# Mutating a minibinder against a GntR-type helix-turn-helix protein

The target is an HTH gntR-type domain-containing protein from Lachnospiraceae, possibly just one domain of it: MNKKLEIIINFKTSVPFYEQIVNQIKASILNRELDDGELLPSVRTLAKELEISILTVQKAFESLRQEGIIESVVGKGNYVKYDYIHKIEDEDIQSFESRIESIVREAKKRNLSENELINLVRLFYCD

The starting design is a 73-residue minibinder: GLEEVEARMEVLEERLTELFAMIEAAVGRAEREEREGEDSSRTRARAAAYRAESSPLHVIYSGLFIERRALLQ

Backbone model:
Amino acid sequence: MNKKLEIIINFKTSVPFYEQIVNQIKASILNRELDDGELLPSVRTLAKELEISILTVQKAFESLRQEGIIESVVGKGNYVKYDYIHKIEDEDIQSFESRIESIVREAKKRNLSENELINLVRLFYCD
Amino acid sequence: GLEEVEARMEVLEERLTELFAMIEAAVGRAEREEREGEDSSRTRARAAAYRAESSPLHVIYSGLFIERRALLQ
């Protein structure tokens, strides 16, 4: 995929600039616009491109490192952390499984049989 | 005015630079403690305290940045 990181600062919102940067980088990773192990622009380059303070970009990158989303490599820069995408995908699956468990629990309370619940699932897959 | 906004920004820039350096030092120390099998919880708590101080300052700084930008137009 030939996707590029594109960040746009909104100067008319109350969301702090560093948080806007963090959110857009996270979204780019989740949308696969940034690949695992991809090199991010340097702090200085990004600050220049966005026309904001280096301090703001430093804060954004520190927050991303603290969350485990990017990793700093001495002499190389900041990279998308390989296992972050797999971790997010695994958490999405686990959340889905938890919701299924809740549905099954409620179905049992209402005396729906296993076969009746399976038939409902099959019906929604056909829509 | 512009002079007031820029003076306030300069004060915050100095403090934010200090806090960033302290966070980086605390994180680096915590990582060394973890590699050596030592307890890093106190060092990581210190980094968290510095982050807690810096976050509201970044909010104020962003507001001043917008104000300065408007005054220069």

The site on the target has a largely hydrophobic region, with F11, P16, F17, Y18, I52 and L55, and a polar stretch of helix, with Q58, K59, E62, R65 and Q66. The binder's first helix lies against target L55, Q58, E62 and R65. Its second runs from target Q66, E62 and K59 across to F17 and F11.

All structures and binding effects described here are computed, and none has been measured. Each step mutates the baseline, meaning the best design so far, and is compared with it.

## 1. V5T

Binder V5, early in the first helix, has no stable contact with the target. Replacing it with threonine is predicted to leave binding about the same. T5 also stays out of the interface, which probably explains why exchanging a methyl for a hydroxyl matters so little. The starting design remains the baseline.

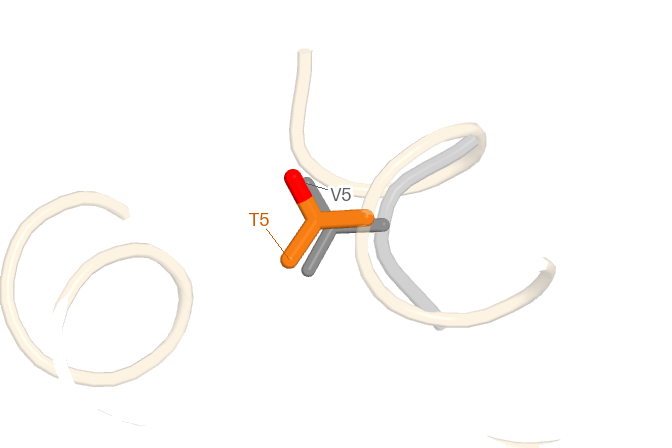
V5T, with no target residue near enough to draw; in all close-ups the old side chain is gray, the new one orange and target residues blue. Dashes in these pictures mark polar contacts in a single prediction; the text counts only contacts that most of the models share.

## 2. E13I

Binder E13, in the first helix, packs against target L55. Isoleucine here is predicted to weaken binding greatly, and the complex can no longer be modelled with confidence. A hydrophobic residue might seem a natural partner for leucine, but without a reliable structure we cannot see what goes wrong. E13 stays.

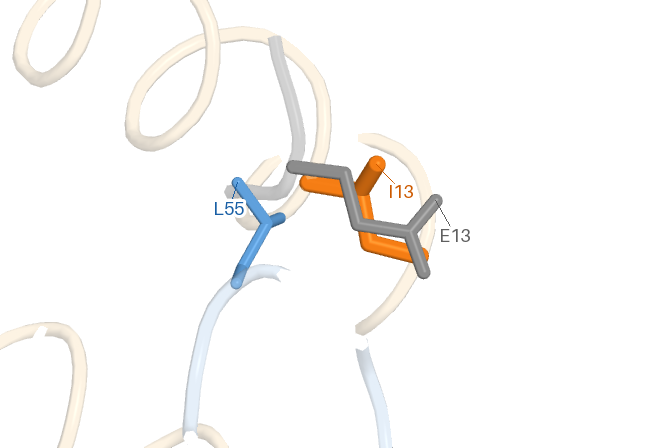
E13I beside target L55.

## 3. V59F

In the second helix, binder V59 rests on target P16. The prediction for phenylalanine is much weaker binding, with no trustworthy placement of the binder. One possibility is that the space beside the proline fits a compact side chain but not an aromatic ring. The baseline keeps valine.

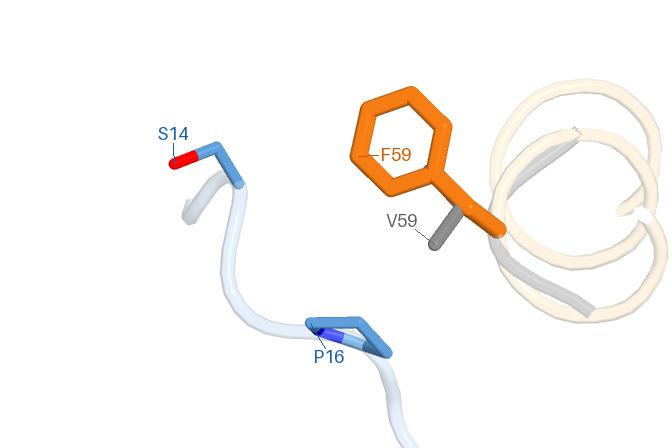
V59F with target S14 and P16.

## 4. I66M

Binder I66, late in the second helix, packs against target F11 and F17. Methionine is predicted to weaken binding sharply. M66 touches the same rings, so the contacts do not explain the loss, though a stiff, branched side chain may fill this space better than a flexible one. I66 is retained.

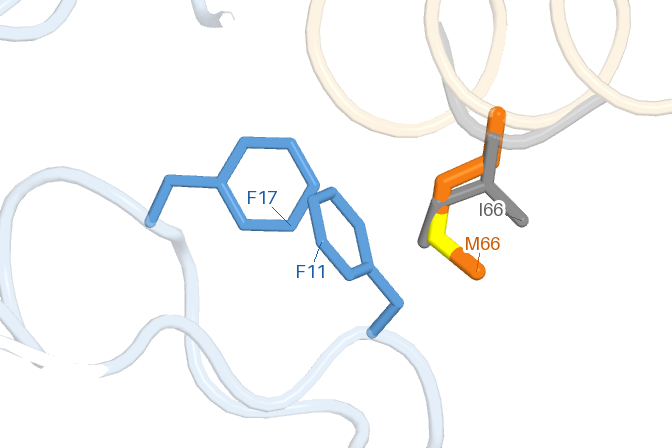
I66M with target F11 and F17.

## 5. E13R

This mutation reverses the charge of binder E13, the neighbor of target L55. Predicted binding becomes far weaker, and the binder's position is uncertain. Since uncharged isoleucine also fares badly, the new positive charge need not be the cause; losing glutamate may be what counts. The mutation is dropped.

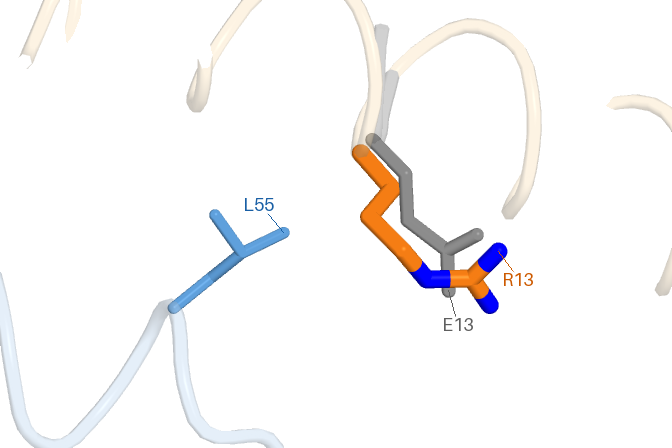
E13R, laid onto the earlier design's pose, beside target L55.

## 6. S62A

Binder S62, in the second helix, sits against target F17, and alanine removes its hydroxyl. This is predicted to weaken binding severely. No dependable structure emerges, so we can only infer that the position benefits from a polar group despite its aromatic neighbor. Serine stays for the next step.

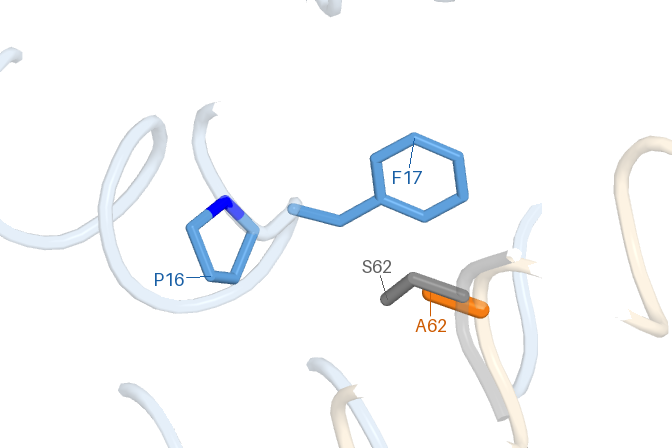
S62A with target P16 and F17.

## 7. E13D

Aspartate keeps the charge of binder E13 while shortening the side chain that lies on target L55. A large weakening of binding is predicted. D13 still touches L55, so the contacts give no clear reason, but negative charge alone appears insufficient. Glutamate's reach may matter, or its greater preference for helices. The baseline is unchanged.

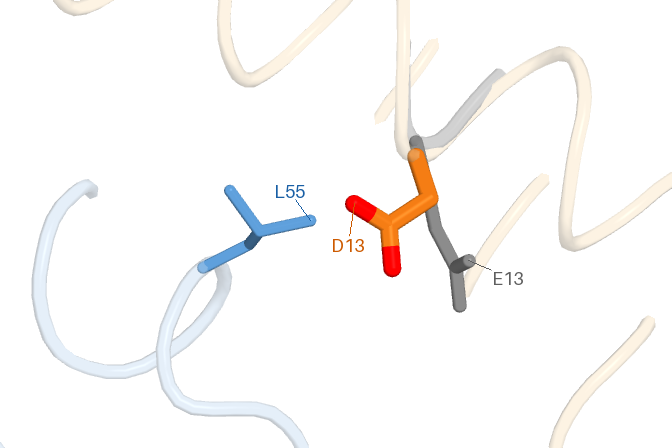
E13D beside target L55.

## 8. R51A

Binder R51, in the second helix, packs against target E62 and Q66 and forms a salt bridge with E62. Trimming it to alanine is predicted to strengthen binding.

The arginine's contacts disappear, as does the packing of binder F20 on target E62, while the backbone of A51 forms a hydrogen bond with target K59. Removing a long side chain may let the helix settle better against that lysine. An exposed salt bridge can be worth little once the costs of shedding water and immobilizing side chains are paid. R51A enters the baseline.

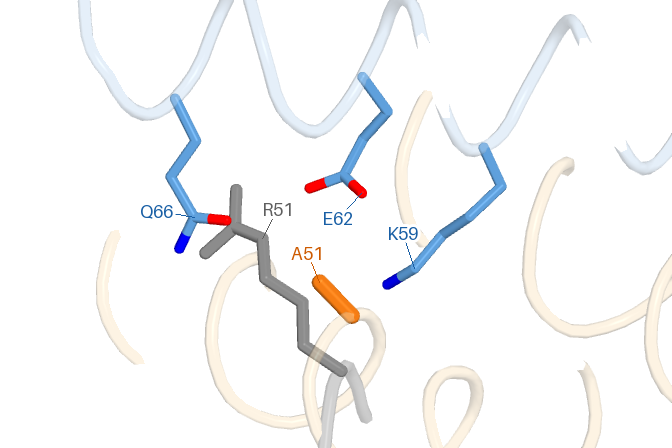
R51A with target K59, E62 and Q66.

## 9. F20L

Binder F20, in the first helix, now packs only against target Q58. With leucine, binding is predicted to weaken. L20 keeps that contact, but the salt bridge between binder E24 and target R65 is lost. Leucine's branched shape may seat the helix differently, although the lost bridge is not necessarily the cause. F20 stays.

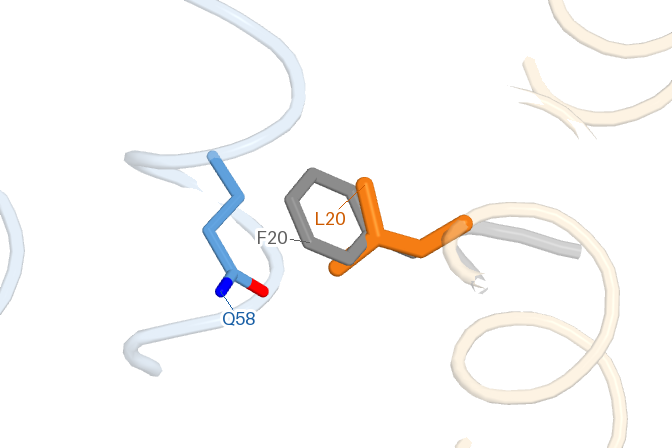
F20L beside target Q58.

## 10. S62D

In the current baseline, binder S62 both packs against target F17 and hydrogen-bonds to its backbone. Aspartate at this position is predicted to strengthen binding.

D62 makes the same kinds of contact, so any explanation lies in their quality. F17 is at the start of a target helix, where backbone NH groups are often free, and a carboxylate is a good partner for them. That would also fit the result for alanine, whose side chain cannot hydrogen-bond. The baseline becomes R51A/S62D.

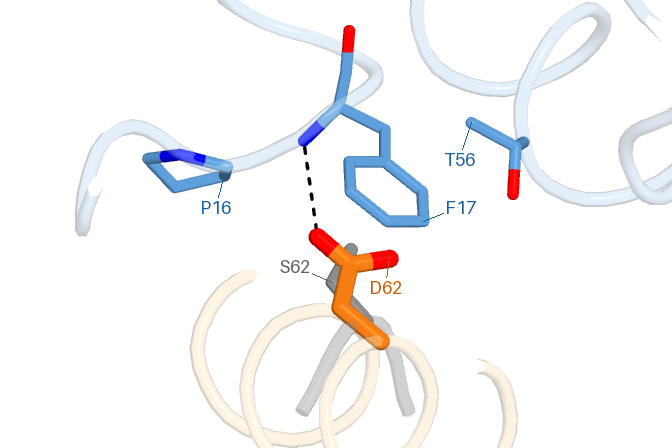
S62D with target P16, F17 and T56.

## 11. S54R

Binder S54, in the second helix, hydrogen-bonds to target K59. Substituting arginine is predicted to weaken binding substantially.

R54 gains a salt bridge with target E62 but brings its positive charge close to K59, which also loses its hydrogen bonds to binder A51 and S55. Binder F20 picks up contacts with target L55 and K59, while binder I23 leaves target E62. Disrupting the bonds around the lysine probably outweighs the gains. S54 is kept.

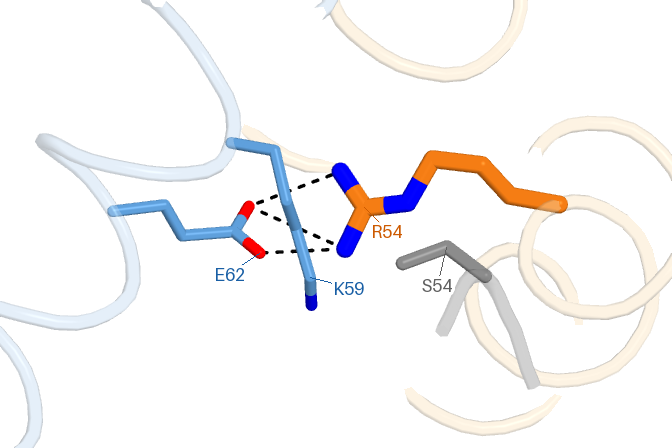
S54R with target K59 and E62.

## 12. E13L

Leucine offers a helix-friendly hydrophobic replacement for binder E13 against target L55. It is predicted to weaken binding markedly. L13 touches L55, but binder L16 no longer does, and binder E31 forms a new salt bridge with target R65. These changes suggest a shifted first helix, and again that hydrophobicity cannot replace what glutamate supplies. The baseline stands.

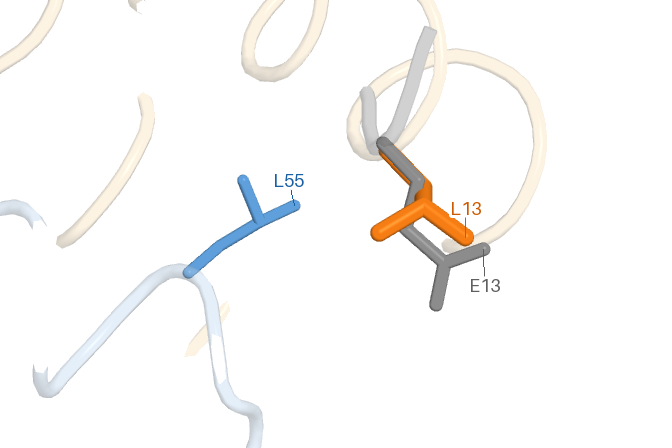
E13L beside target L55.

## 13. E24L

Binder E24, in the first helix, forms a salt bridge with target R65. Changing it to leucine has little predicted effect on binding. L24 makes no lasting target contact, so the bridge seems dispensable, which also makes it a doubtful explanation for step 9. With no clear gain, E24 remains.

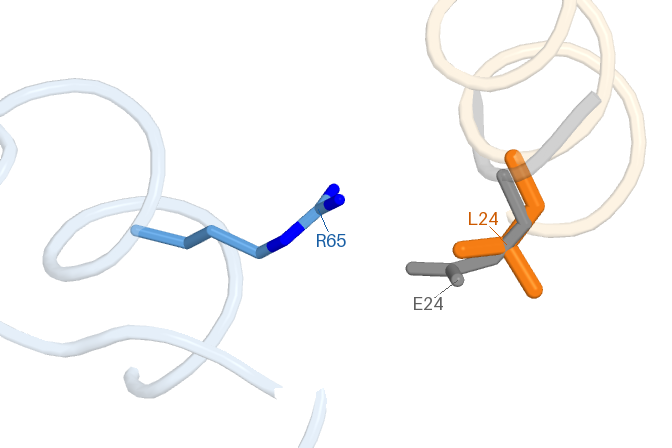
E24L beside target R65.

## 14. R69M

Near the end of the second helix, binder R69 lies against target F11. Predicted binding is essentially unchanged with methionine. M69 packs on the same ring, suggesting that a long side chain is enough and the charge adds little. The baseline keeps R69.

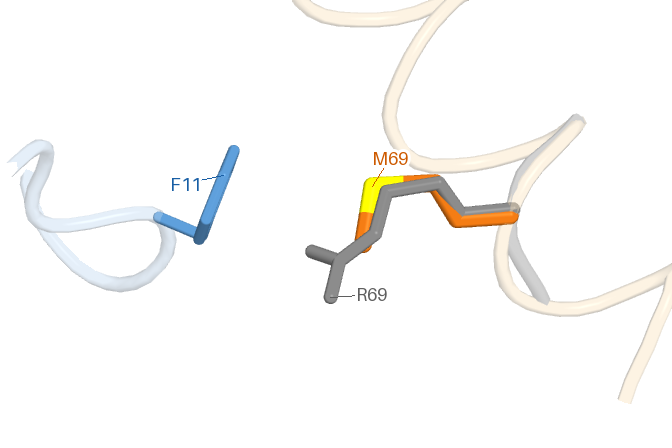
R69M beside target F11.

## 15. S54K

Lysine replaces binder S54, a hydrogen-bond partner of target K59. The predicted result is far weaker binding. Like arginine, K54 forms a salt bridge with target E62, while the bonds from binder positions 51 and 54 to K59 are lost. Both variants suggest that a small polar partner for K59 is worth more than a bridge to E62. Serine stays.

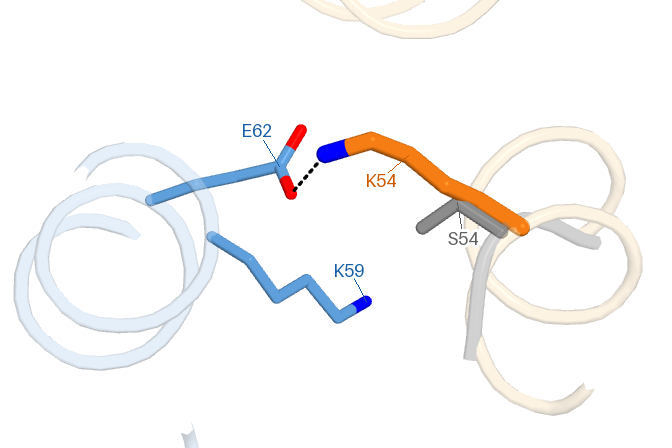
S54K with target K59 and E62.

## 16. A51K

Binder A51 bonds to target K59 through its backbone. Putting lysine here is predicted to weaken binding. K51 packs against target Q66 and hydrogen-bonds to it, but the backbone bond to K59 is gone. As with the original arginine, a long, positive side chain seems to reach other partners at the expense of a more useful contact. A51 is retained.

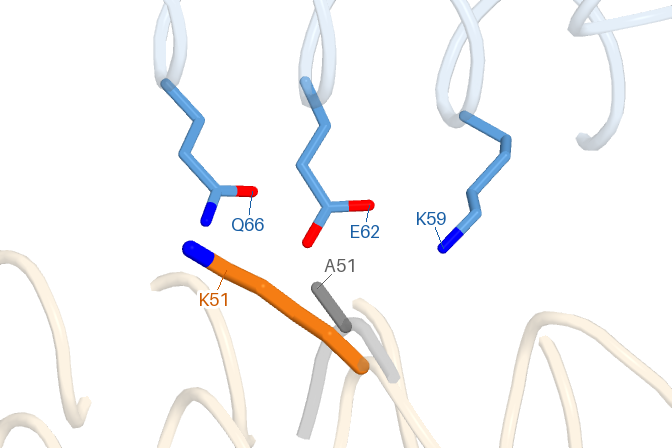
A51K with target K59, E62 and Q66.

## 17. E13W

Tryptophan places a large ring where binder E13 meets target L55. Binding is predicted to weaken greatly. W13 still touches L55, and binder D62 gains a hydrogen bond to target T56, but binder F65 loses its packing on target F11 and F17. The ring may tilt the binder, though bulk cannot explain every result here, since the smaller aspartate also does poorly. E13 remains.

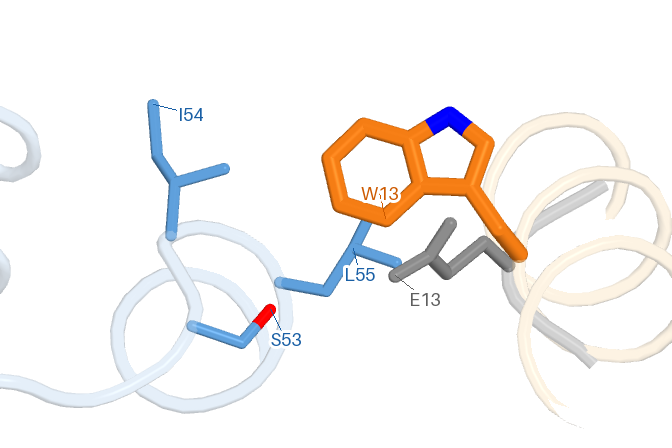
E13W with target S53, I54 and L55.

## 18. F20Q

Glutamine exchanges the ring of binder F20, which lies on target Q58, for a polar amide. Binding is predicted to hold about steady. Q20 keeps the contact, so an aromatic ring seems unnecessary. Phenylalanine and glutamine both end in flat groups, which might suit this spot better than leucine's fork, but the contacts do not settle it. F20 stays in the baseline.

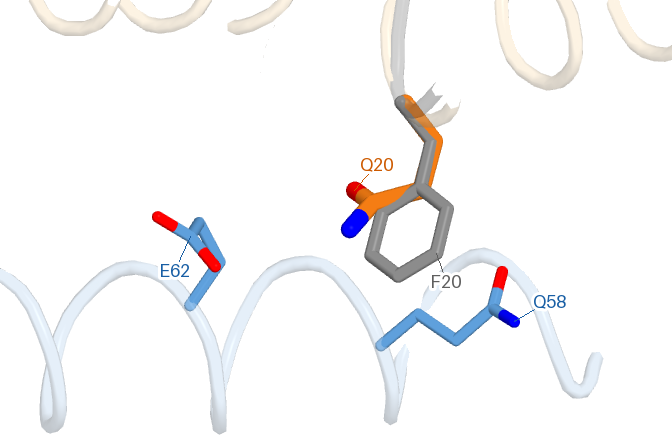
F20Q with target Q58 and E62.

## 19. H58Y

Binder H58, in the middle of the second helix, nestles among target Y18, L55 and K59. Tyrosine is predicted to weaken binding.

Y58 keeps those neighbors, adds target T56 and hydrogen-bonds to the backbone of L55, while binder Y61 gains a hydrogen bond to target S53. However, binder L16 loses target L55 and binder V59 loses target P16. The larger ring probably makes its new contacts at the cost of the surrounding packing. H58 is kept.

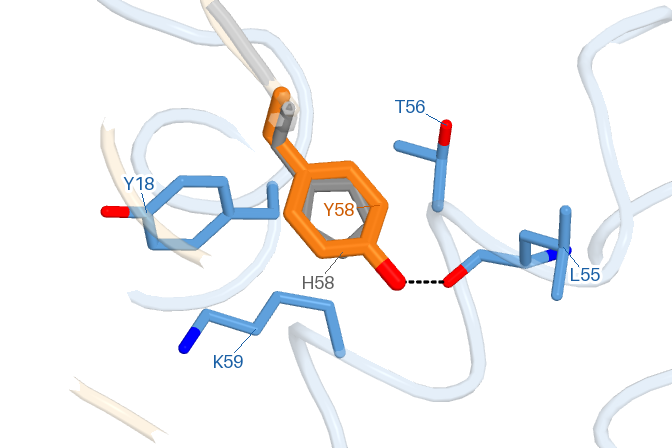
H58Y with target Y18, L55, T56 and K59.

## The resulting design

The best design overall is R51A/S62D: GLEEVEARMEVLEERLTELFAMIEAAVGRAEREEREGEDSSRTRARAAAYAAESSPLHVIYDGLFIERRALLQ

It is predicted to bind much more strongly than the starting design, and its interface is modelled with confidence. Each mutation was introduced separately and improved predicted binding in its own step.

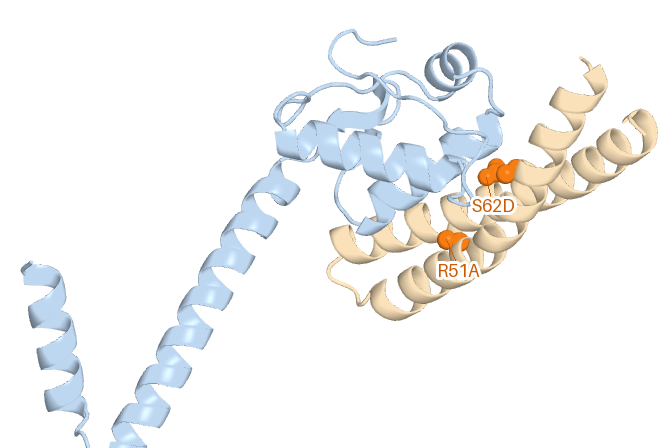
The final complex, with the target pale blue, the binder pale orange and the side chains changed by R51A/S62D as orange spheres.

## What this target wants from a binder

The predictions favor small residues around target K59. Binder A51 bonds to it through the backbone, and S54 and S55 also hydrogen-bond to it, with S55 reaching target Y18 as well. Arginine and lysine are best avoided at binder positions 51 and 54, even though they can reach target E62 or Q66. At binder position 62, a hydrogen-bonding partner for the backbone of target F17 is favored, with aspartate ahead of serine and alanine a poor choice.

Around the hydrophobic region, the predictions favor a close fit over added size or flexibility. That means keeping binder V59 on target P16, I66 on target F11 and F17, and H58 among target Y18, L55 and K59. Binder L16, I23, Y61 and F65 also line the interface, but were not mutated. Beside target L55, binder position 13 favors glutamate over every alternative tried, for reasons the contacts leave unclear.

There is more freedom elsewhere. Binder positions 5, 24 and 69 tolerate threonine, leucine and methionine respectively, and position 20 accepts glutamine better than leucine. Above all, the predictions favor preserving the bonds to target K59 and F17 and the packing around them over adding a salt bridge or a larger ring.